The target is a dienelactone hydrolase family protein from Sinorhizobium.

Target sequence: MATVILFHSVYGLRPFERAVAERLAVAGHEVFTPDLYEGRVASSIDEGFAIKEEIGWRALCERAERAVAGLPADAVLGGFSMGAAVAASLWPKRPETAGVLFLHSIAEIPANARPGVPVQVHLADPDVFEPADEVTAWRSAAETTPIDLEVFTYAGAGHLYTDATLPDYDSEAAHLTWSRVERCLAAL

Starting minibinder sequence: DLFEALLKLLDQGYVLFYRFEDPNGRLVMFFKNPDSTIRAIVIVDLDDPDFPFEVFRYPDDGWKI

Folding the sequences together gives this model.
């Protein structure tokens, strides 16, 4: 059993994230899905950026920090695209995290990452929001850190391919993603 | 104006790497700069003849969707 934090994408907290949380809860985990947009949701990327800009990036990360302050120090840090960046922003302040899940996006690995901490990254390929040269550079940098890294790519899937409410959705890639996430969480 | 804002980004070393039109008639443009960790996102209202626009700047982690 792990305590798992999953931060939402630029679209806000939608039934999609709750469905993922329920899947992992059935697997025996305690899952938290903080609502960084305080009930607001977007139907498009530009609407999501407008909400994010209204809040401000620093304030959004501060909301995330407050939302998880009462959770175990070893809670898994995870998120979907923007949410992966939010998880990464907290990681330096939560170095005891049992594991990290970067879904749909690479994100920063802090200098104080615990040696051997499992990190799973799940990416569509190709993905205009995760250009291949940037992913390659990120992987090279990650190899110089002491983390236990797994990077999975899903050919032909859309950027947010786990989300069945979006045209990005790829059911085969999504199911494989969750199977791999569940295996990672079970091994903690 | 929009043209001057775009020229300023290019002069600073920014390169357009993605763009799309959203359902609300806006053009969304994503810029990266190989010499900076700051991304720029420009959103333009194409349906308004004055082309009102906004420029958002985020660190590499903050621009994600």

All structures and binding outcomes described here came from a prediction model, and none was measured.

## Mutant 1: F20W/R26F/F30Y/I43E

F20W/R26F/F30Y/I43E was a poorer predicted binder than its parent, the starting design, and could not be placed reliably on the target. In the parent, binder Phe20 on the first strand packed against target Ile45, while Phe30 on the second met target Phe49 and Phe129. Binder Arg26 and Ile43 only grazed target Asp46 and Phe49, respectively. Adding bulk, a hydroxyl and a carboxylate around this largely hydrophobic patch may have spoiled the fit, though no single substitution could be blamed.

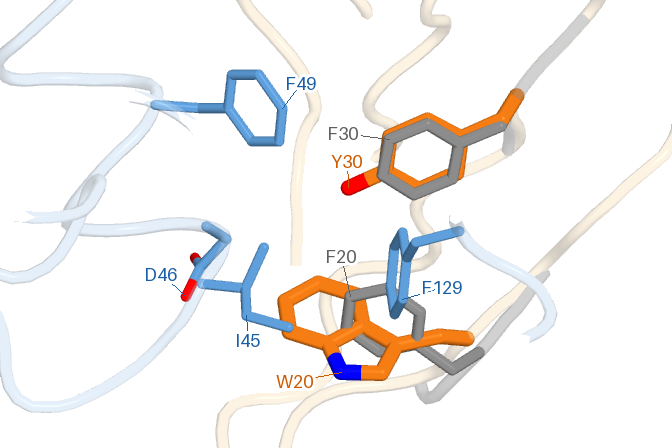
F20W and F30Y overlaid on the parent's pose near target Ile45, Asp46, Phe49 and Phe129, with old side chains in gray, new ones in orange and target residues in blue. Dashes in these pictures mark polar contacts in a single prediction; the description keeps to bonds found in a majority of the models.

## Mutant 2: P59K/D61S/G62E/I65V

The calculation barely distinguished P59K/D61S/G62E/I65V from the parent. In the binder's C-terminal loop, Glu62 kept the glycine's backbone hydrogen bond to target Lys52 and added packing and a hydrogen bond with target Trp57. Ser61 removed a negative charge near target Glu108 but made less contact with Ala85, and Lys59 found no lasting partner. The terminal Val65 retained its backbone hydrogen bonds to target Val10 and Ser81 while losing packing against Val10 and Ile45. Gains and losses may have cancelled.

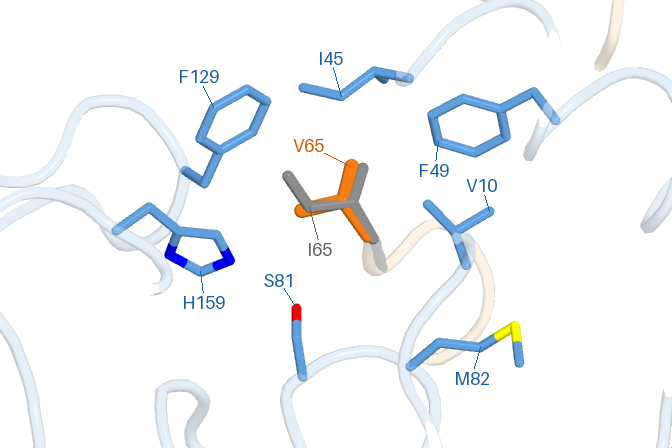
I65V among target Val10, Ile45, Phe49, Ser81, Phe129 and His159.

## Mutant 3: T37D/R39Y/D61G/G62E

T37D/R39Y/D61G/G62E was disfavored by the calculation, which found no dependable binding mode. Binder Arg39, on the third strand, had formed a salt bridge with target Glu134 that tyrosine could not reproduce. Gly61 removed the side chain resting on target Ala85 and may have loosened the loop, while Thr37 had had no regular contact to lose. Since G62E was tolerated in mutant 2, it was a less likely cause.

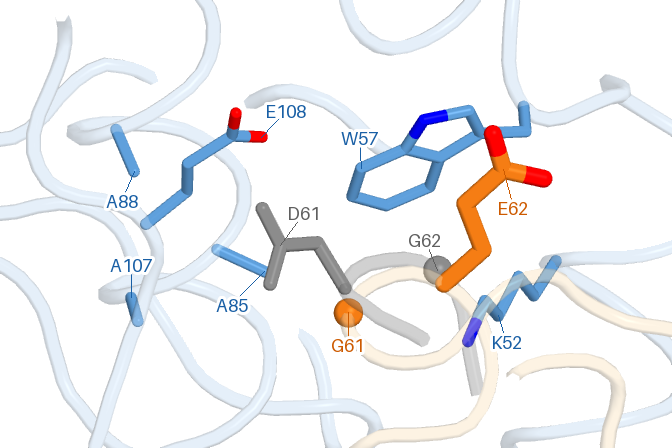
G62E and D61G near target Lys52, Trp57, Ala85 and Glu108.

## Mutant 4: R26K/V28M/R39L/F56H

R26K/V28M/R39L/F56H was predicted to destabilize the complex, and its position on the target was uncertain. Leucine at binder position 39 again removed the charge that paired with target Glu134. On the fourth strand, a smaller, more polar histidine replaced the Phe56 ring that had lain against target Glu53. Binder Arg26 and Val28 had been only at the fringe of target Asp46. The loss of Arg39, shared with mutant 3, suggested that its salt bridge mattered, although it was never tested alone.

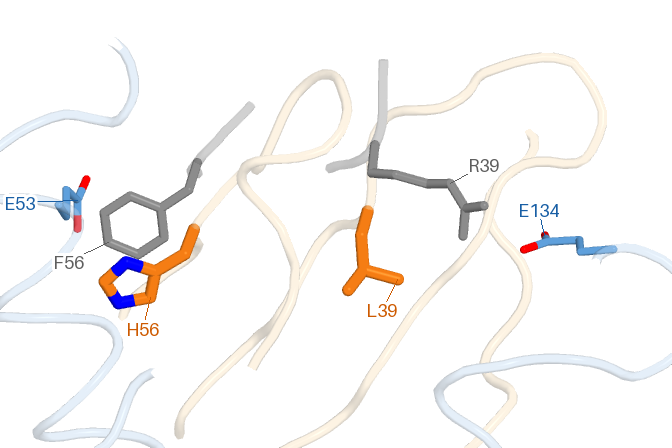
F56H and R39L with target Glu53 and Glu134.

## Mutant 5: Y18Q/D22Q/F51L/F56K

By the score, Y18Q/D22Q/F51L/F56K was about level with the parent. Binder Asp22 had sat close to target Asp46, pairing like charges. Neutral Gln22 instead hydrogen bonded to Asp46 and the backbone of target Ile45, and binder Asn24 also gained a bond to Asp46. Meanwhile, Gln18 gave up the tyrosine's packing on target Phe129, staying against Val128 and bonding to its backbone. Binder Lys56 leaned on target Phe49 rather than Glu53, and position 51 stayed out of contact. Lost aromatic packing may have offset the improved polar contacts.

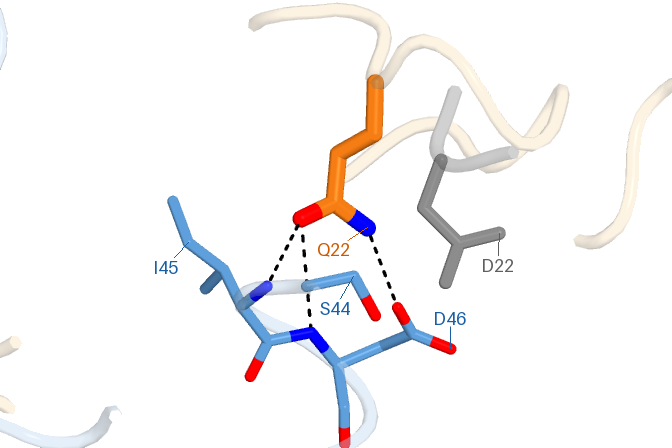
D22Q beside target Ser44, Ile45 and Asp46.

## Mutant 6: I43V

I43V left predicted binding essentially unchanged. Binder Ile43, on the third strand, had only brushed target Phe49, and the shorter valine made no consistent contact. Elsewhere, binder Lys64 gained contacts with target Ala85 and the Ile106 backbone, while binder Tyr58 lost its packing on target Lys52. The methyl group removed from this peripheral position apparently contributed little.

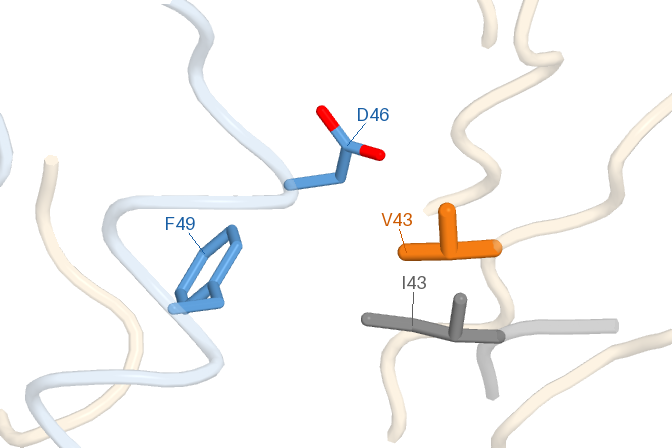
I43V near target Asp46 and Phe49.

## Mutant 7: W63F

W63F was inferior to the parent by the score and yielded no trustworthy model of the complex. Binder Trp63, in the C-terminal loop, had packed against target Phe129. Phenylalanine kept an aromatic ring, so aromatic character alone was not enough. The broader indole may have been needed to cover Phe129 or to hold the loop in shape.

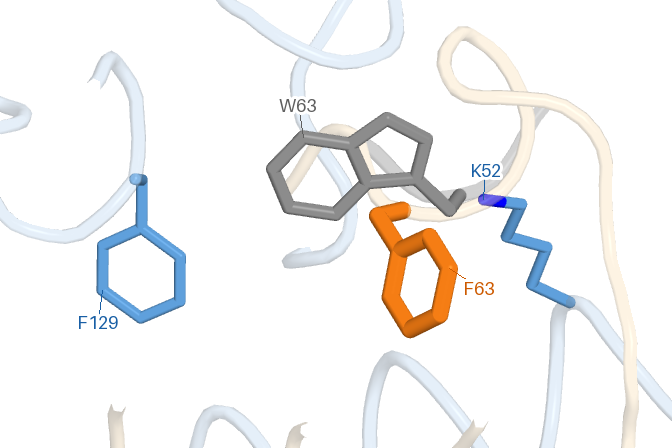
W63F with target Lys52 and Phe129.

## Mutant 8: G62Y

The calculation disfavored G62Y and could not settle on a bound arrangement. Binder Gly62 had hydrogen bonded through its backbone to target Lys52. Glutamate preserved that bond in mutant 2, so the position did not strictly require glycine. A bulky, rigid ring may have been harder to accommodate than a flexible side chain.

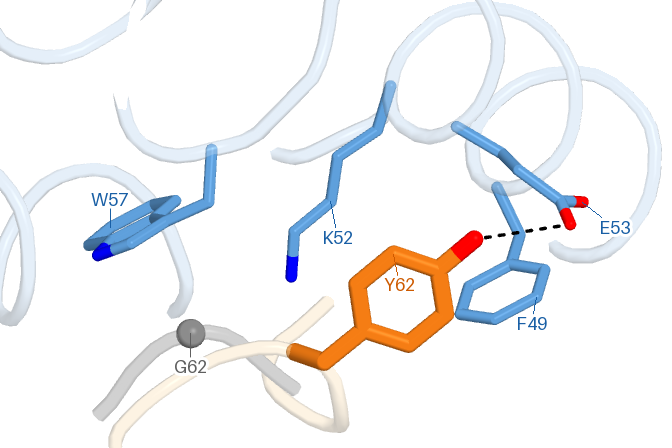
G62Y near target Phe49, Lys52, Glu53 and Trp57.

## Mutant 9: F20M/D22T/R26P/I41L

F20M/D22T/R26P/I41L gave a poorer predicted binder with no well-defined placement. Thr22 removed the binder's negative charge near target Asp46, but Met20 also replaced the ring lying on target Ile45, and Pro26 put a residue lacking a backbone NH into the second strand. Binder Ile41 had made only glancing contact with target Phe49. Proline could have distorted the sheet and masked any benefit at position 22.

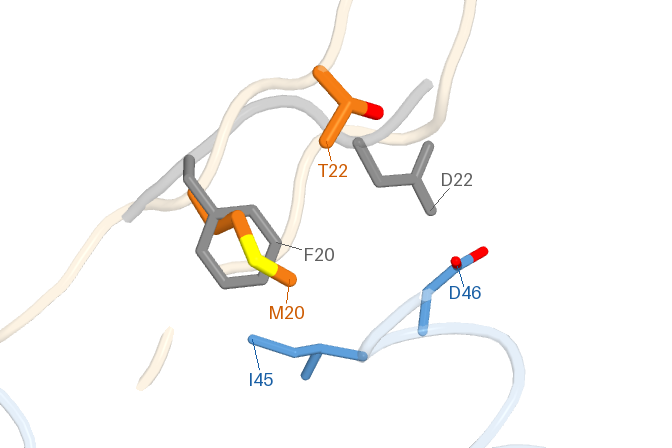
F20M and D22T overlaid on the parent's pose beside target Ile45 and Asp46.

## Mutant 10: G62V

G62V was also predicted to destabilize the complex, leaving the binding mode unresolved. Valine branches next to the backbone and restricts its conformation, which may have hindered the binder loop from presenting its hydrogen bond to target Lys52. Together with the tyrosine and glutamate results, this suggested that position 62 needed either no side chain or a flexible one.

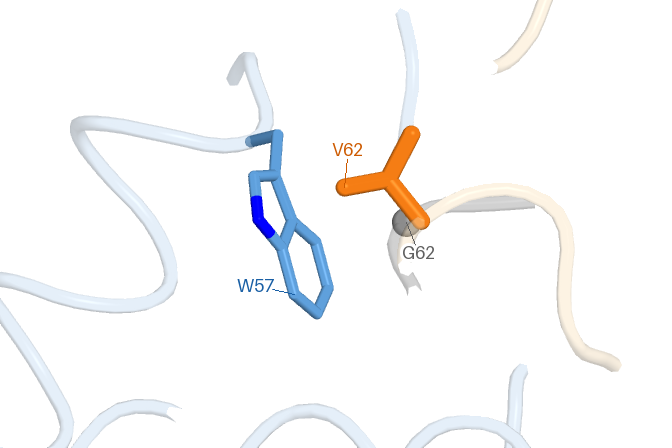
G62V beside target Trp57.

## Mutant 11: D22S

D22S was strongly favored by the calculation and became the new parent. On the binder's first strand, serine replaced the like-charge pairing with target Asp46 with a hydrogen bond. Nearby, binder Asn24 gained hydrogen bonds to target Asp46 and Glu47. A small, neutral donor probably suited this acidic patch by relieving repulsion while letting the adjacent loop engage. Glutamine and threonine had also removed the charge without a net gain, but both came with other substitutions, so serine's advantage over them remained uncertain.

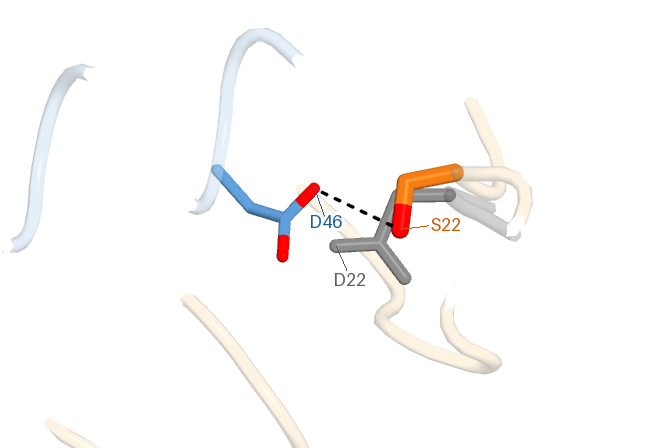
D22S next to target Asp46.

## Mutant 12: S22K/Y58K/D61E/W63Y

S22K/Y58K/D61E/W63Y was far inferior to the new parent by the score, and no credible complex emerged. Binder Tyr58 had packed against target Phe49, Lys52 and Trp57 and hydrogen bonded to Glu53, a combination lysine would struggle to match. The binder also lost Ser22, the partner of target Asp46, and Trp63, whose replacement had already been disfavored in mutant 7. Binder Asp61 had made only light contacts. Several losses could have contributed.

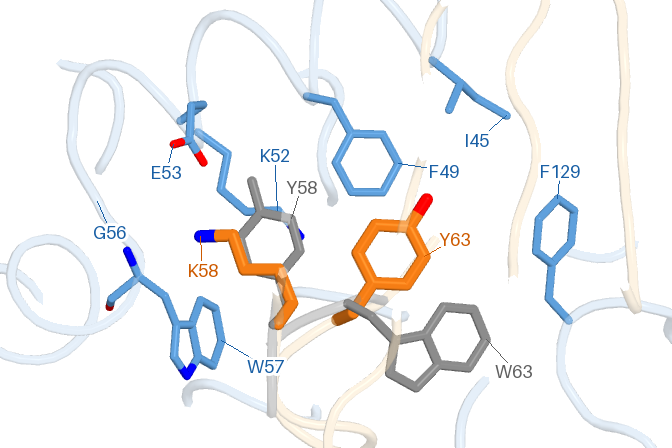
W63Y and Y58K overlaid on the parent's pose near target Phe49, Lys52, Glu53, Trp57 and Phe129.

## Mutant 13: Y18F/S22K/R26I/D61N

Y18F/S22K/R26I/D61N was a much poorer predicted binder, again without a reliable orientation. Y18F retained the binder ring that had met target Val128 and Phe129, and D61N altered a residue with little contact. The larger changes faced target Asp46, where the binder lost both the Ser22 hydrogen bond and the packing of Arg26. Lysine might seem a natural partner for aspartate, but it could have been too long here. Neither S22K mutant isolated its effect.

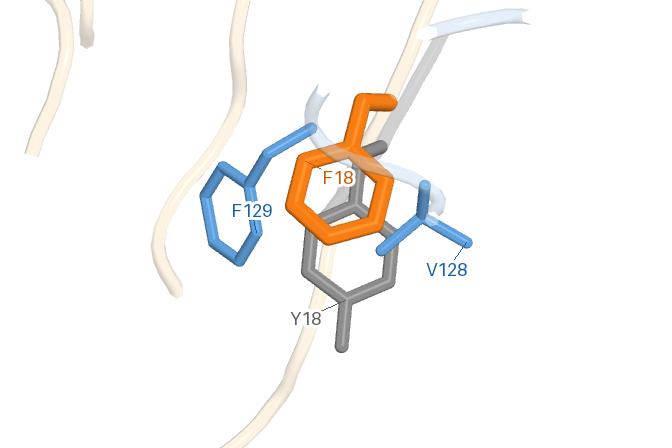
Y18F against target Val128 and Phe129.

## Mutant 14: F20P/N24E/I41V/F56W

The calculation disfavored F20P/N24E/I41V/F56W. Binder Asn24 had hydrogen bonded to target Ser44, Asp46 and Glu47, whereas Glu24 held none of these contacts, plausibly because the acidic patch repelled it. Binder Pro20 and Val41 still packed on target Ile45 and Phe49, respectively, but Trp56 kept only target Glu53 and lost Phe49. Binder Tyr58 and Lys64 also lost some packing. New contacts, including a salt bridge from binder Arg26 to target Asp46, apparently did not compensate.

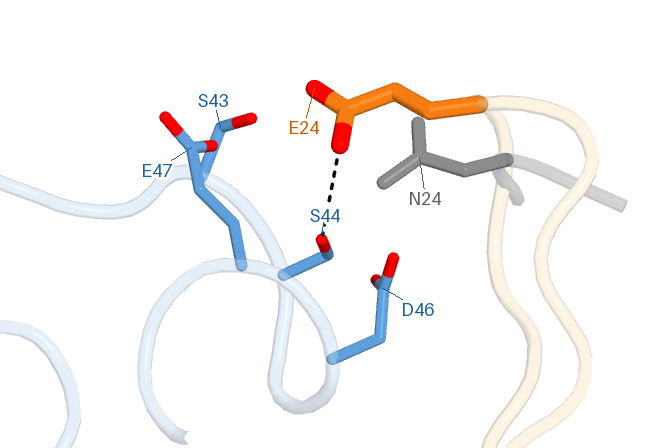
N24E near target Ser44, Asp46 and Glu47.

## Mutant 15: P59L

P59L was predicted to destabilize the complex substantially. Neither proline nor leucine at this position on the binder's fourth strand touched the target consistently. Nearby, binder Phe56 lost target Phe49, and Tyr58 lost target Trp57 while gaining packing on Glu53. These shifts did not readily explain so large a drop. Proline may have helped orient the C-terminal loop, although lysine was tolerated here alongside the other substitutions of mutant 2.

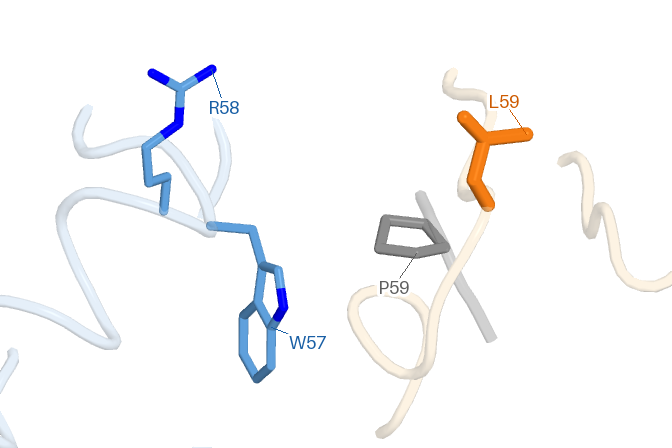
P59L near target Trp57 and Arg58.

## Mutant 16: I65V

I65V was superior by the score and was carried forward with D22S. The binder's last residue still packed against target Val10, Phe49, Phe129 and His159 and kept its backbone hydrogen bonds to Val10 and Ser81. Only the contact with target Ile45 disappeared, so no added contact accounted for the gain. The smaller side chain may have fitted the pocket more easily. In mutant 2, the other substitutions or the different parent could have hidden this benefit.

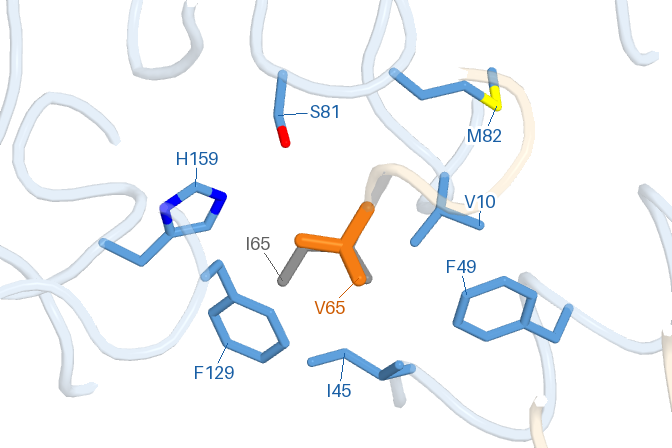
I65V surrounded by target Val10, Ile45, Phe49, Ser81, Phe129 and His159.

## Mutant 17: R19A/F20I/F56Y/G62E

R19A/F20I/F56Y/G62E was a better predicted binder than its parent, and its substitutions were kept. Binder Ile20 made less contact with target Ile45 than phenylalanine had, but binder Val28 and Phe30 now packed on Ile45, and Val28 also met target Asp46. Binder Tyr56 preserved the contacts with target Phe49 and Glu53, while position 19 remained off the interface. Glu62 kept the backbone bond to target Lys52 and packed against Trp57, which binder Tyr58 and Pro59 no longer touched. This repacking may explain the gain, but no substitution could be credited alone.

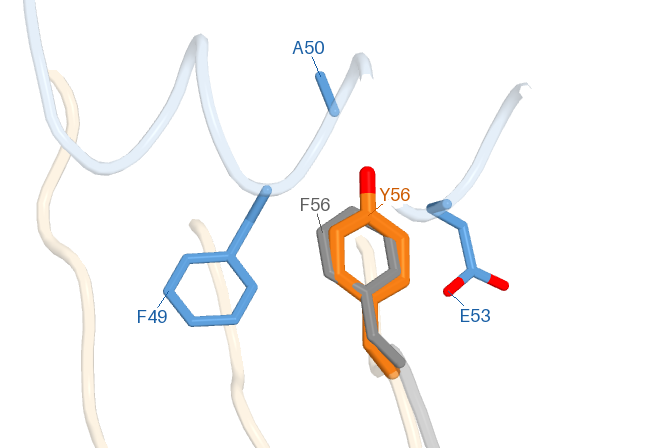
F56Y beside target Phe49, Ala50 and Glu53.

## What the predictions favor

The best design overall was R19A/F20I/D22S/F56Y/G62E/I65V. It was far superior to the start by the score, and its interface was modelled with confidence.

Final sequence: DLFEALLKLLDQGYVLFYAIESPNGRLVMFFKNPDSTIRAIVIVDLDDPDFPFEVYRYPDDEWKV

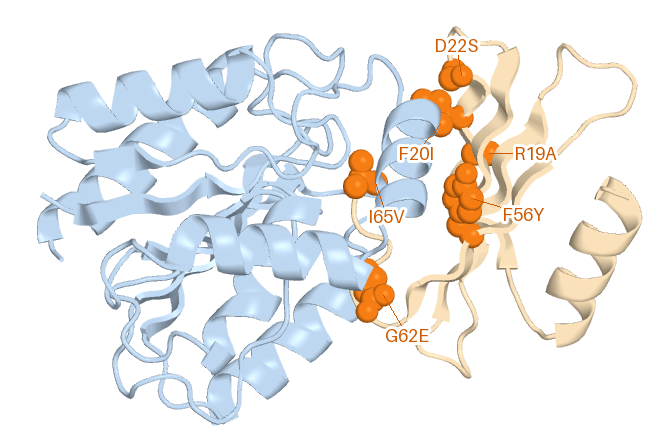
The final complex, with the target in pale blue, the binder in pale orange and side chains that differ from the start as orange spheres.

The predictions favored hydrophobic cover for target Ile45, Phe49, Val128 and Phe129, supplied by binder Tyr18, Val28, Phe30, Ile41, Tyr56, Tyr58 and Trp63. In the C-terminal loop, they preferred tryptophan at 63, glycine or flexible glutamate at 62, and a compact valine at 65 with its backbone bonded to target Val10 and Ser81.

Around this core, the models paired target Asp46 and Glu47 with neutral hydrogen bond donors, binder Ser22 and Asn24, and D22S gave the largest single-substitution gain. Positive side chains met the other acids, with binder Lys32 and Arg39 at target Glu134 and binder Lys64 at target Glu130.

The calculations argued most directly against aspartate at binder position 22, leucine at 59, tyrosine or valine at 62, and phenylalanine at 63. With less certainty, since these changes came only in combinations, they also disfavored lysine at 22, glutamate at 24, and the loss of Arg39 or Tyr58.